# Fitting an antibody to a histidine kinase domain

The target is a bacterial signal transduction protein containing a histidine kinase dimerisation/phosphoacceptor domain. Its site is a largely helical surface of mixed hydrophobic and polar residues, and the binder is an antibody Fv.

Target sequence: MGTPSEPVSLSADQIGELNRQLSNMRHDINNHLSLIMAAVELIRYKPQMGERMMVTLAEQPPKISEALRKFSVEFEGALRITRS

Starting heavy (VH) and light (VL) chains: VH: DVQLQESGPSLVKPSQTLSLTCSVTGDSIRNKPYSWIRKFPGNRLEYMGYVFNNEITFYNPSLKSRISITRDTSKNQYYLDLNSVTTEDTATYYCANLGLSYWGQGTLVTVSA VL: DIVLTQSPATLSVTPGNSVSLSCRASQSVDKYLHWYQQKSHESPRLLIKFADKRFSGIPSRFSGSGSGTDFTLSINSVETEDFGMYFCQQSYTLLDTFGGGTKLEIK

A model of the two together, with the target as the first chain:
């Protein structure tokens, strides 16, 4: 339980920066999801690409998790939210 | 609806570089591989290569040192460069998706002195 | 490279009759064999994927069969718009290869 005891005020600039960070996170996650789907289709069409595409597939979920973590840190910092 | 359109010169001199553009509309090329294929006089089709996600490329070994396939995702375009052409490179050049289910209209390139 | 050999080179047929076109691979391509139609001055048109899966919008008179090295494209009751070139293509290996084609022409 780590919500602040007092209201948090954000300036217009702070809100704008947070919104840019959210937009960047969404863009990054959508790019990684698109790459996963493309790799699956390539494996299904051209079986000898399978080993190389499995490497690409394995790389994407950690990158999605990192994008989420980065935004969560900025969001929680801006709103003074703490994790126990 | 995905549409592909090839563009570039129709005549190239021997020893020069053949450069073609594939413009893609109706979908983003960012994480989608696109291919170049050519058809010689006499109806022989040859797969030339593809680029997938900047890190993965494939070039037909018969073209290896002469071919480059690149892209510009901001323009949603793929490019073919074929160096040191000869009259044997005269063909109709097509771009297509990797699965070869969508093809451009093709562009005839003649290599002649 | 996998060589795809198509036969016959030319097939003459009267509209309304049925035909079969052959594609033979120099080594197994499993079911990674695809069929295309190309009419004069047009781009290739995908007909059949993965030996026997009709592509979207392709009339049911087109069908494919086979696996491994021997493949067949069948056209039941040929129509006048079906005349043109037919190519097989394999995607089993890193280098896609095409057959030499069969010309389907009016008898």
């Amino acid at each position: 339980m780590g919500t602040p005891s007092e209201p948090v005020s954000l300036s217009a600039d702070q809100i704008g920066e947070l919104n840019r960070q959210l937009s960047n996170m969404r863009h990054d996650i959508n790019n990684h999801l698109s790459l996963i789907m493309a790799a699956v289709e390539l494996i299904r069409y051209k079986p000898q690409m399978g080993e190389r595409m499995m490497v690409t597939l394995a790389e994407q979920p950690p990158k999605i998790s990192e994008a989420l973590r980065k935004f969560s840190v900025e969001f929680e910092g801006a709103l003074r939210i703490t994790r126990s | 609806d995905v549409q592909l359109q090839e563009s570039g010169p129709s005549l190239v001199k021997p020893s020069q570089t053949l450069s073609l553009t594939c413009s893609v509309t109706g979908d983003s090329i960012r994480n989608k591989p696109y291919s170049w294929i050519r058809k010689f006089p006499g109806n022989r089709l040859e797969y030339m290569g593809y680029v997938f996600n900047n890190e993965i490329t494939f070039y037909n070994p018969s073209l290896k040192s002469r071919i480059s396939i690149t892209r510009d995702t901001s323009k949603n375009q793929y490019y073919l460069d074929l160096n040191s052409v000869t009259t044997e490179d005269t063909a109709t050049y097509y771009c297509a998706n990797l699965g070869l289910s969508y093809w451009g209209q093709g562009t005839l390139v003649t290599v002649s002195a | 490279d996998i060589v795809l050999t198509q036969s016959p080179a030319t097939l003459s047929v009267t509209p309304g009759n049925s035909v079969s076109l052959s594609c033979r691979a120099s080594q197994s391509v499993d079911k990674y064999l695809h069929w295309y139609q190309q009419k004069s001055h047009e781009s290739p048109r995908l007909l059949i994927k993965f030996a026997d899966k009709r592509f979207s919008g392709i009339p049911s008179r087109f069908s494919g069969s086979g696996s491994g090295t021997d493949f067949t494209l069948s056209i039941n009751s040929v129509e006048t718009e079906d005349f043109g070139m037919y190519f097989c293509q394999q995607s089993y290996t890193l280098l896609d290869t095409f057959g030499g084609g069969t010309k389907l022409e009016i008898k």

Numbering runs sequentially along each chain, not by an antibody scheme. Binder residues are marked heavy or light, and all others belong to the target. However plausible they look, the structures and binding effects here are computed, not measured.

Initially, the heavy chain lies along the target from Asn31 to Tyr45 and reaches Met53, while the light chain meets Tyr45 through Met49. Each variant builds on the running best and is compared with it.

## The light loops and a heavy neighbour

Problem: Is predicted binding worse or better with light T93Q?

Solution: Neither. In CDR-L3, both threonine and glutamine rest against Gln48 and hydrogen-bond to Lys46 through their own backbone, which may explain the tolerance. The starting design stays.

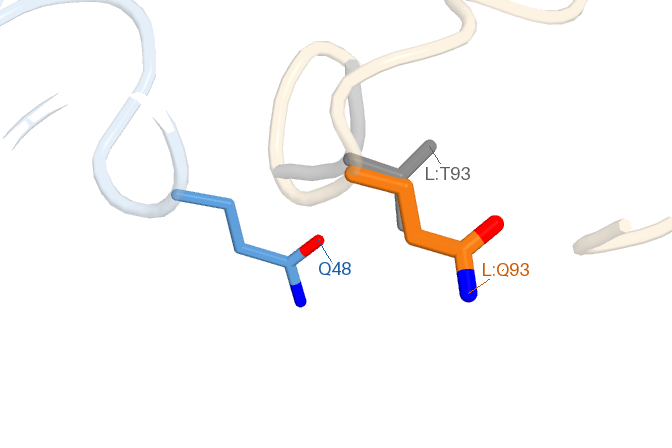
Light T93Q beside Gln48, with the old side chain gray, the new one orange and the target blue. Throughout, dashed lines are the polar contacts of just the one model drawn; the text goes by what most predictions agree on, which may be fewer bonds.

Problem: How would light Y32F, S91D, T93L and L94F together change the interaction?

Solution: They are predicted to weaken it greatly. The original residues touch Tyr45 through Met49, with light Ser91 hydrogen-bonding to the Tyr45 backbone. The variant has no reliable pose, and no single swap can be blamed.

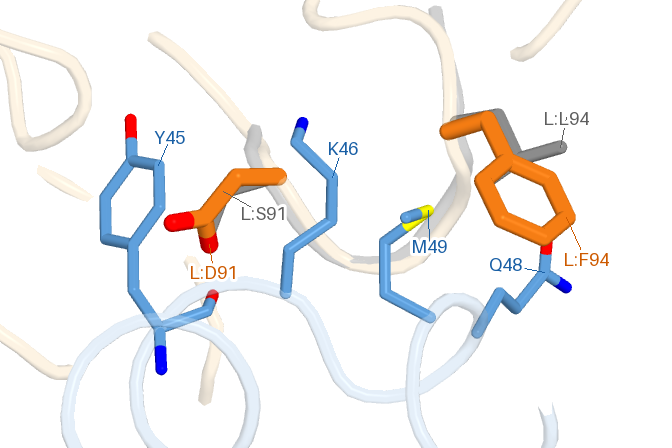
Light L94F and S91D, laid onto the earlier pose, with Tyr45, Lys46, Gln48 and Met49.

Problem: Would heavy E55S hurt the binder's grip?

Solution: No, predicted binding holds steady. Neither side chain at this CDR-H2 position touches the target consistently, so losing the charge seems to cost little. The swap is not kept.

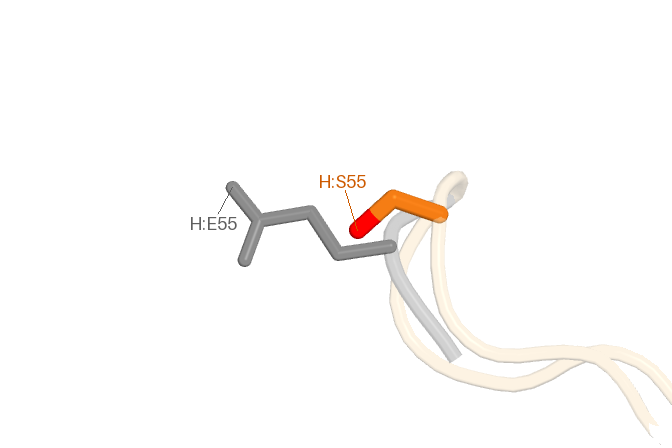
Heavy E55S, with no target residue near enough to draw.

## Around Tyr45 and Lys46

Problem: What happens to predicted affinity with light D96S?

Solution: It falls. Light Asp96, in CDR-L3, forms a salt bridge with Lys46 and a hydrogen bond to Tyr45. Serine is shorter and neutral, so it cannot supply that charge pairing, and its pose is uncertain.

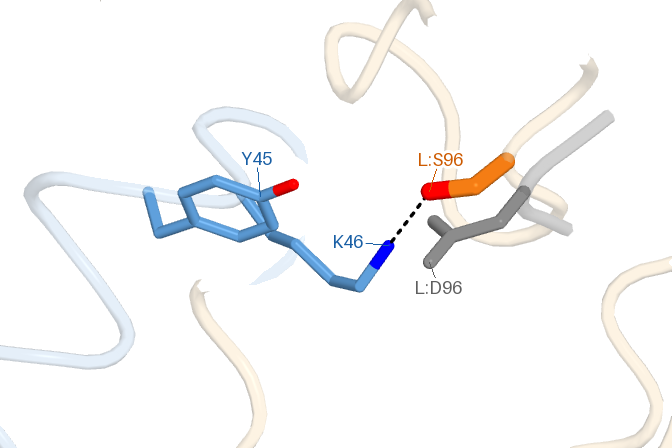
Light D96S with Tyr45 and Lys46.

Problem: Would light S91Q count as affinity maturation?

Solution: No, it erodes predicted affinity. Light Ser91 tucks against Tyr45 and bonds to its backbone. Glutamine may be too long for that space, though there is no dependable pose to confirm it.

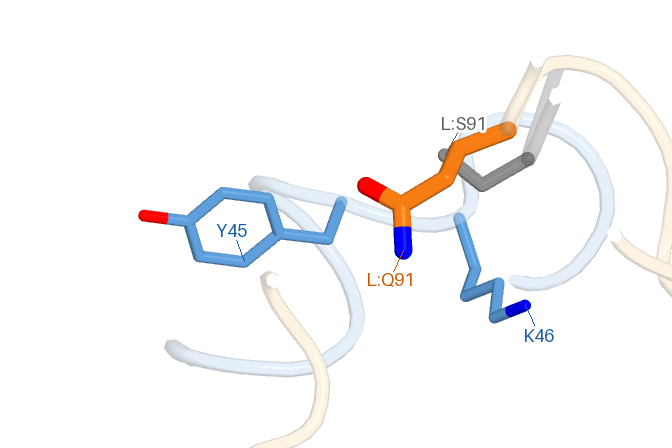
Light S91Q with Tyr45 and Lys46.

Problem: Is modelled binding worse or better with light D96H?

Solution: Much worse. A bulky, mostly neutral ring replaces the acid that pairs with Lys46. No convincing pose emerges, but crowding on top of the lost charge could explain the large drop.

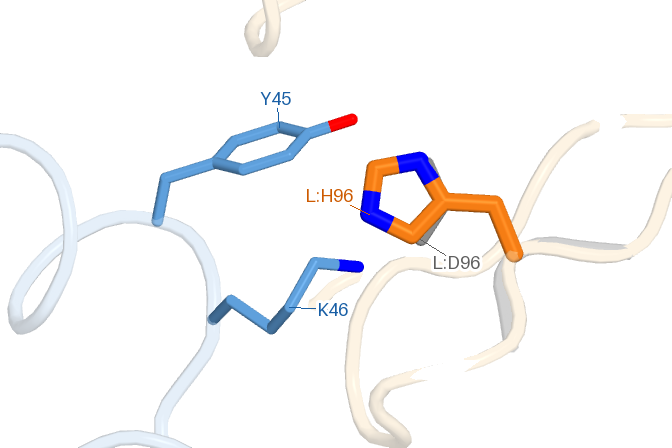
Light D96H, laid onto the earlier pose, with Tyr45 and Lys46.

Problem: How would light D96N change the interaction?

Solution: It is expected to weaken it. Asparagine has nearly aspartate's shape and can hydrogen-bond, yet the pose becomes uncertain. That points to the negative charge as what Lys46 needs. The starting design remains the running best.

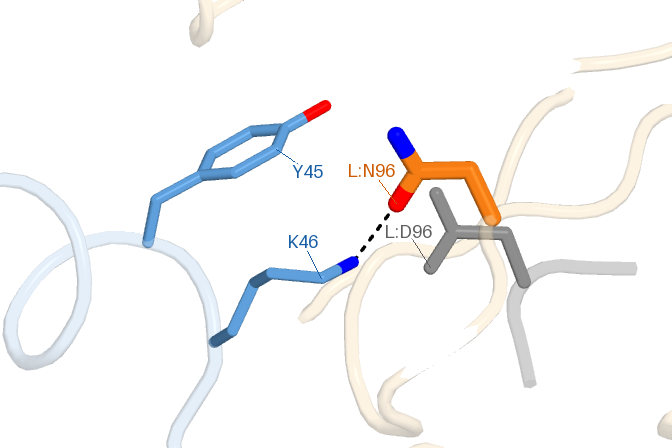
Light D96N with Tyr45 and Lys46.

## The helical face and the loops around it

Problem: Would heavy P33L hurt the binder's grip?

Solution: No, it improves predicted binding. The CDR-H1 proline makes no lasting contact, whereas leucine nestles against Ala38, Glu41 and Leu42, and its backbone hydrogen-bonds to Glu41. Leucine brings both greasy bulk and the backbone NH that proline lacks, and either could help. Heavy Asn31 also gains contact with Met37, and heavy Phe52 with Ser34. This becomes the running best.

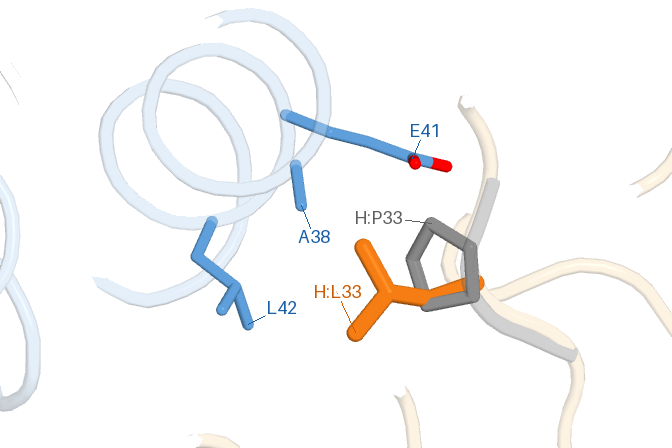
Heavy P33L with Ala38, Glu41 and Leu42, the old binder laid onto the new pose.

Problem: What happens to predicted affinity with heavy N31I?

Solution: It holds steady. Isoleucine keeps asparagine's contact with Ser34 and Met37 but gives up the hydrogen bond to Ser34. Either that bond is worth little or hydrophobic contact offsets it. Asparagine stays.

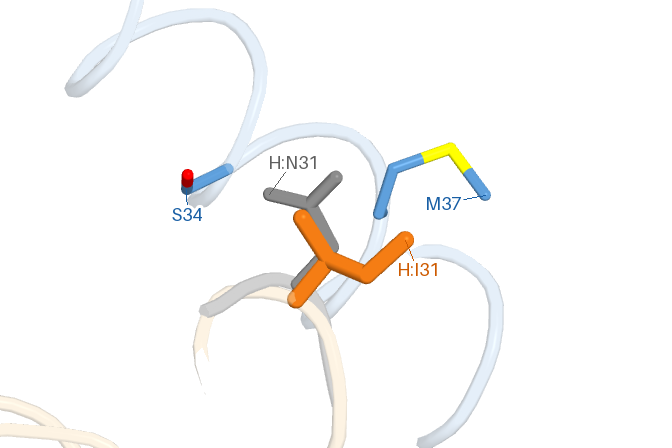
Heavy N31I with Ser34 and Met37.

Problem: Would heavy L33T, F52K and I56L with light Y92I mature affinity?

Solution: No, predicted affinity drops sharply. Heavy Leu33 and Phe52 cover the helix around Ala38, heavy Ile56 meets Met53, and light Tyr92 meets Pro47. Putting polar and charged groups on a greasy patch is a plausible cause, but the swaps are untested separately and the pose is unreliable.

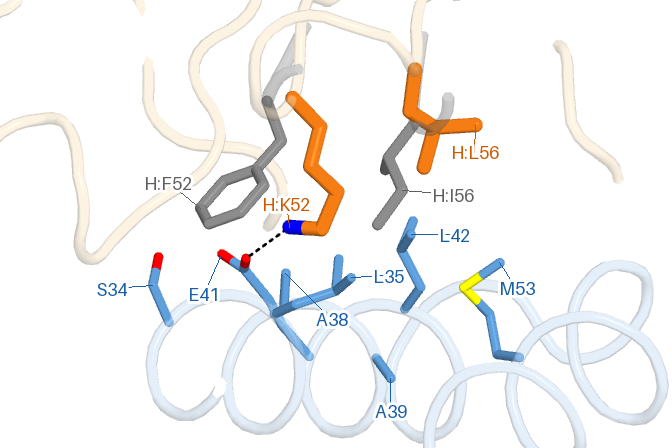
Heavy F52K and I56L with target residues including Leu35, Ala38, Leu42 and Met53.

Problem: Is predicted binding worse or better with heavy F52S and I56R plus light Y32K and T93Y?

Solution: Far worse. The variant removes the heavy ring covering Ser34, Leu35 and Ala38 and the light ring against Tyr45 and Pro47. It also changes the residues beside Met53 and Gln48. Lost hydrophobic contact may be responsible, though no trustworthy pose shows it.

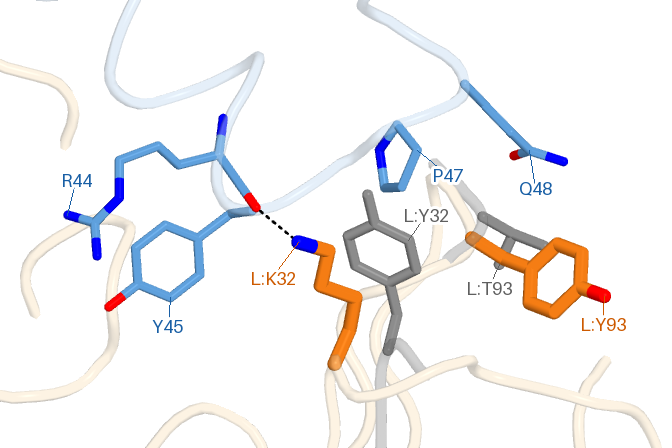
Light Y32K and T93Y with Arg44, Tyr45, Pro47 and Gln48.

Problem: How would heavy R30S and Y50W with light Y32G and L94F change the interaction?

Solution: They are predicted to weaken it severely. Light Gly32 loses the tyrosine's hold on Tyr45 and Pro47. Light Phe94 still touches Gln48 and Met49 but lacks the backbone bonds to Lys46 and Gln48. Heavy Trp50 keeps Leu42 and trades Lys46 for Met49.

Heavy Ser30 gains a backbone bond to Ser34, but other heavy contacts with Ser34, Arg52 and Met53 disappear. The losses seem to dominate, with no single culprit isolated.

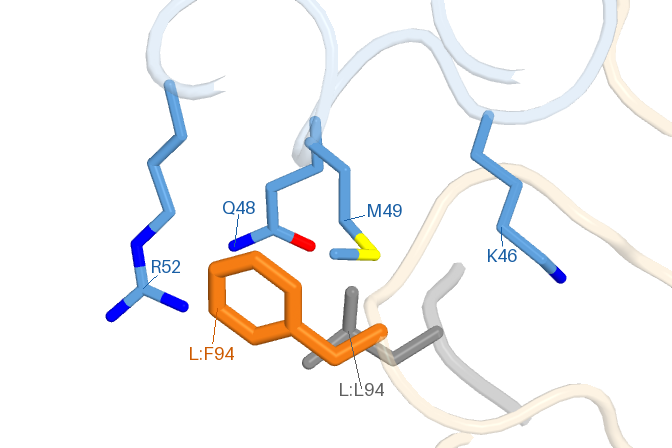
Light L94F with Lys46, Gln48, Met49 and Arg52.

## Small residues beside Tyr45

Problem: Would light S91N hurt the binder's grip?

Solution: No, modelled binding is about unchanged. Asparagine preserves the bond to the Tyr45 backbone, although packing against Tyr45 is lost and light Tyr92 leaves Pro47. Being shorter than glutamine may let it fit. Serine stays.

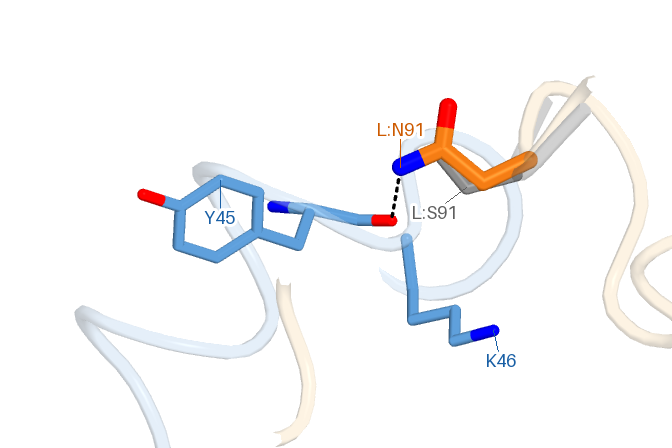
Light S91N with Tyr45 and Lys46.

Problem: What happens to predicted affinity with heavy G99S?

Solution: It stays level. The CDR-H3 glycine only grazes Glu41 and Tyr45, while serine sits against Tyr45. The added contact brings no clear benefit, and the swap is set aside.

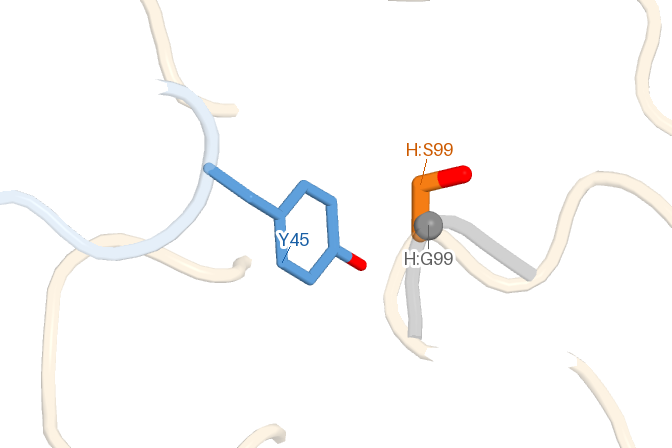
Heavy G99S beside Tyr45.

## Across the heavy and light loops

Problem: Would heavy R30F, N31F and I56L with light L94N mature affinity?

Solution: Yes, predicted affinity rises. Heavy Phe30 lies against Asn30 and Ser34, which arginine only brushed. Heavy Phe31 loses the hydrogen bond to Ser34 but extends its packing from Ser34 and Met37 to the target's Leu33. Heavy Leu56 keeps Met53 and adds Leu42. Light Asn94 gives up packing on Gln48, yet retains Met49 and the backbone bonds to Lys46 and Gln48.

Broader coverage of the helix is a likely reason, though the credit belongs to the group. All four swaps join heavy P33L in the running best.

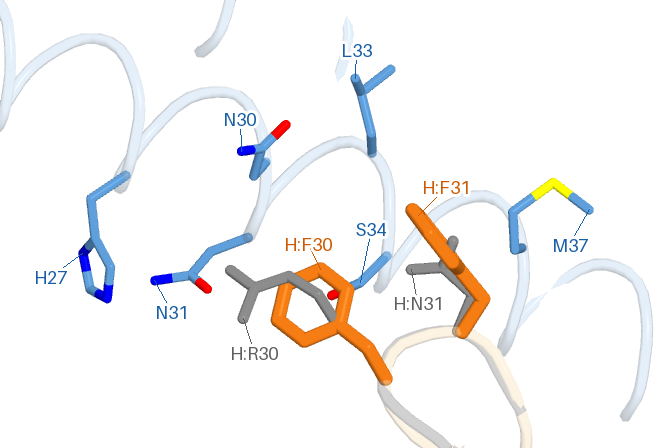
Heavy N31F and R30F with target residues including Asn30, Leu33, Ser34 and Met37.

Problem: Is predicted binding worse or better with heavy F30T and L33I plus light Y32W and T93N?

Solution: Worse. Heavy Thr30 loses Asn30 and scarcely reaches Ser34. Heavy Ile33 keeps Ala38, Leu42 and the bond to Glu41, but no longer packs against Glu41. Light Trp32 retains Tyr45 and Pro47 and adds a bond to the Arg44 backbone, while light Asn93 still touches Gln48.

Elsewhere, light Lys49 approaches the similarly charged Arg44, and light Asn94 loses its bond to Gln48. Thinner packing and repulsion may both contribute. The variant is dropped.

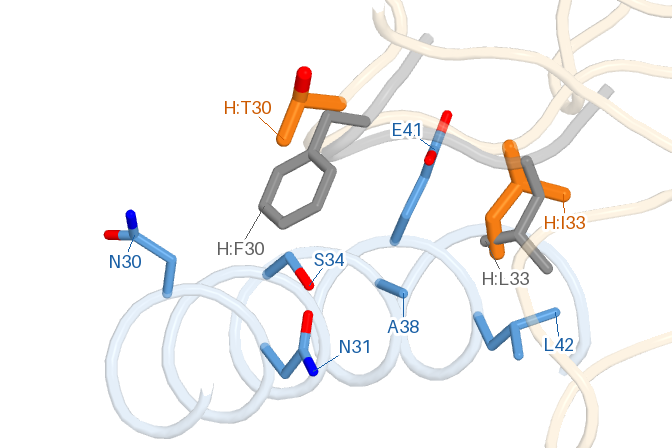
Heavy L33I and F30T with target residues including Asn30, Ser34, Ala38, Glu41 and Leu42.

Problem: How would light D96E change the interaction?

Solution: The prediction is that it likely wouldn't. Glutamate keeps the salt bridge with Lys46 and also packs against it. Given the results with serine, histidine and asparagine, charge appears to matter more than exact length. Aspartate stays.

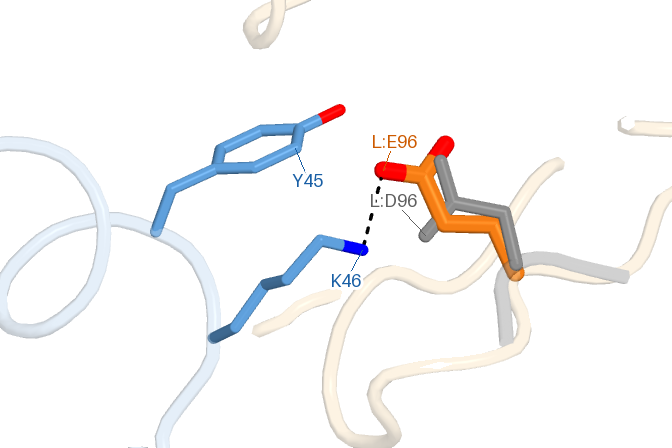
Light D96E with Tyr45 and Lys46.

## What this target wants

The best design carries heavy R30F, N31F, P33L and I56L with light L94N. It has a confidently modelled interface and is predicted to bind far better than the start.

Final sequences: VH: DVQLQESGPSLVKPSQTLSLTCSVTGDSIFFKLYSWIRKFPGNRLEYMGYVFNNELTFYNPSLKSRISITRDTSKNQYYLDLNSVTTEDTATYYCANLGLSYWGQGTLVTVSA VL: DIVLTQSPATLSVTPGNSVSLSCRASQSVDKYLHWYQQKSHESPRLLIKFADKRFSGIPSRFSGSGSGTDFTLSINSVETEDFGMYFCQQSYTNLDTFGGGTKLEIK

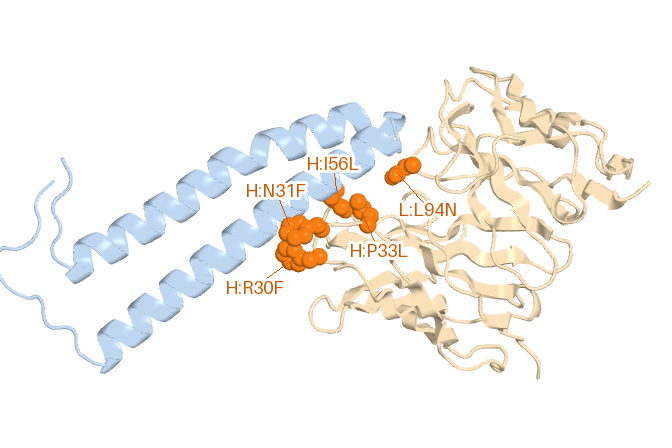
The final complex, with the target pale blue, the binder pale orange and the changed side chains as orange spheres.

Along the target from Asn30 to Leu42, the predictions favor hydrophobic coverage. Leucine at heavy 33 has the clearest support, since it helps on its own. Phenylalanines at heavy 30 and 31 and leucine at heavy 56 are supported only as part of a group, with heavy Tyr50 and Phe52 completing the surface.

Around Tyr45 and Lys46, the predictions favor an acid at light 96, a short polar residue at light 91 and preserved backbone bonds from light 94. Light Tyr32, His34, Gln89 and Phe50, together with heavy Leu98, surround Tyr45. Light 93, heavy 55 and heavy 99 tolerate the single swaps tried, without gain.

The models argue against neutralizing light 96 or placing glutamine at light 91. More tentatively, since the evidence comes from combined swaps, they also disfavor removing the aromatic rings at heavy 52 and light 32 or putting phenylalanine at light 94.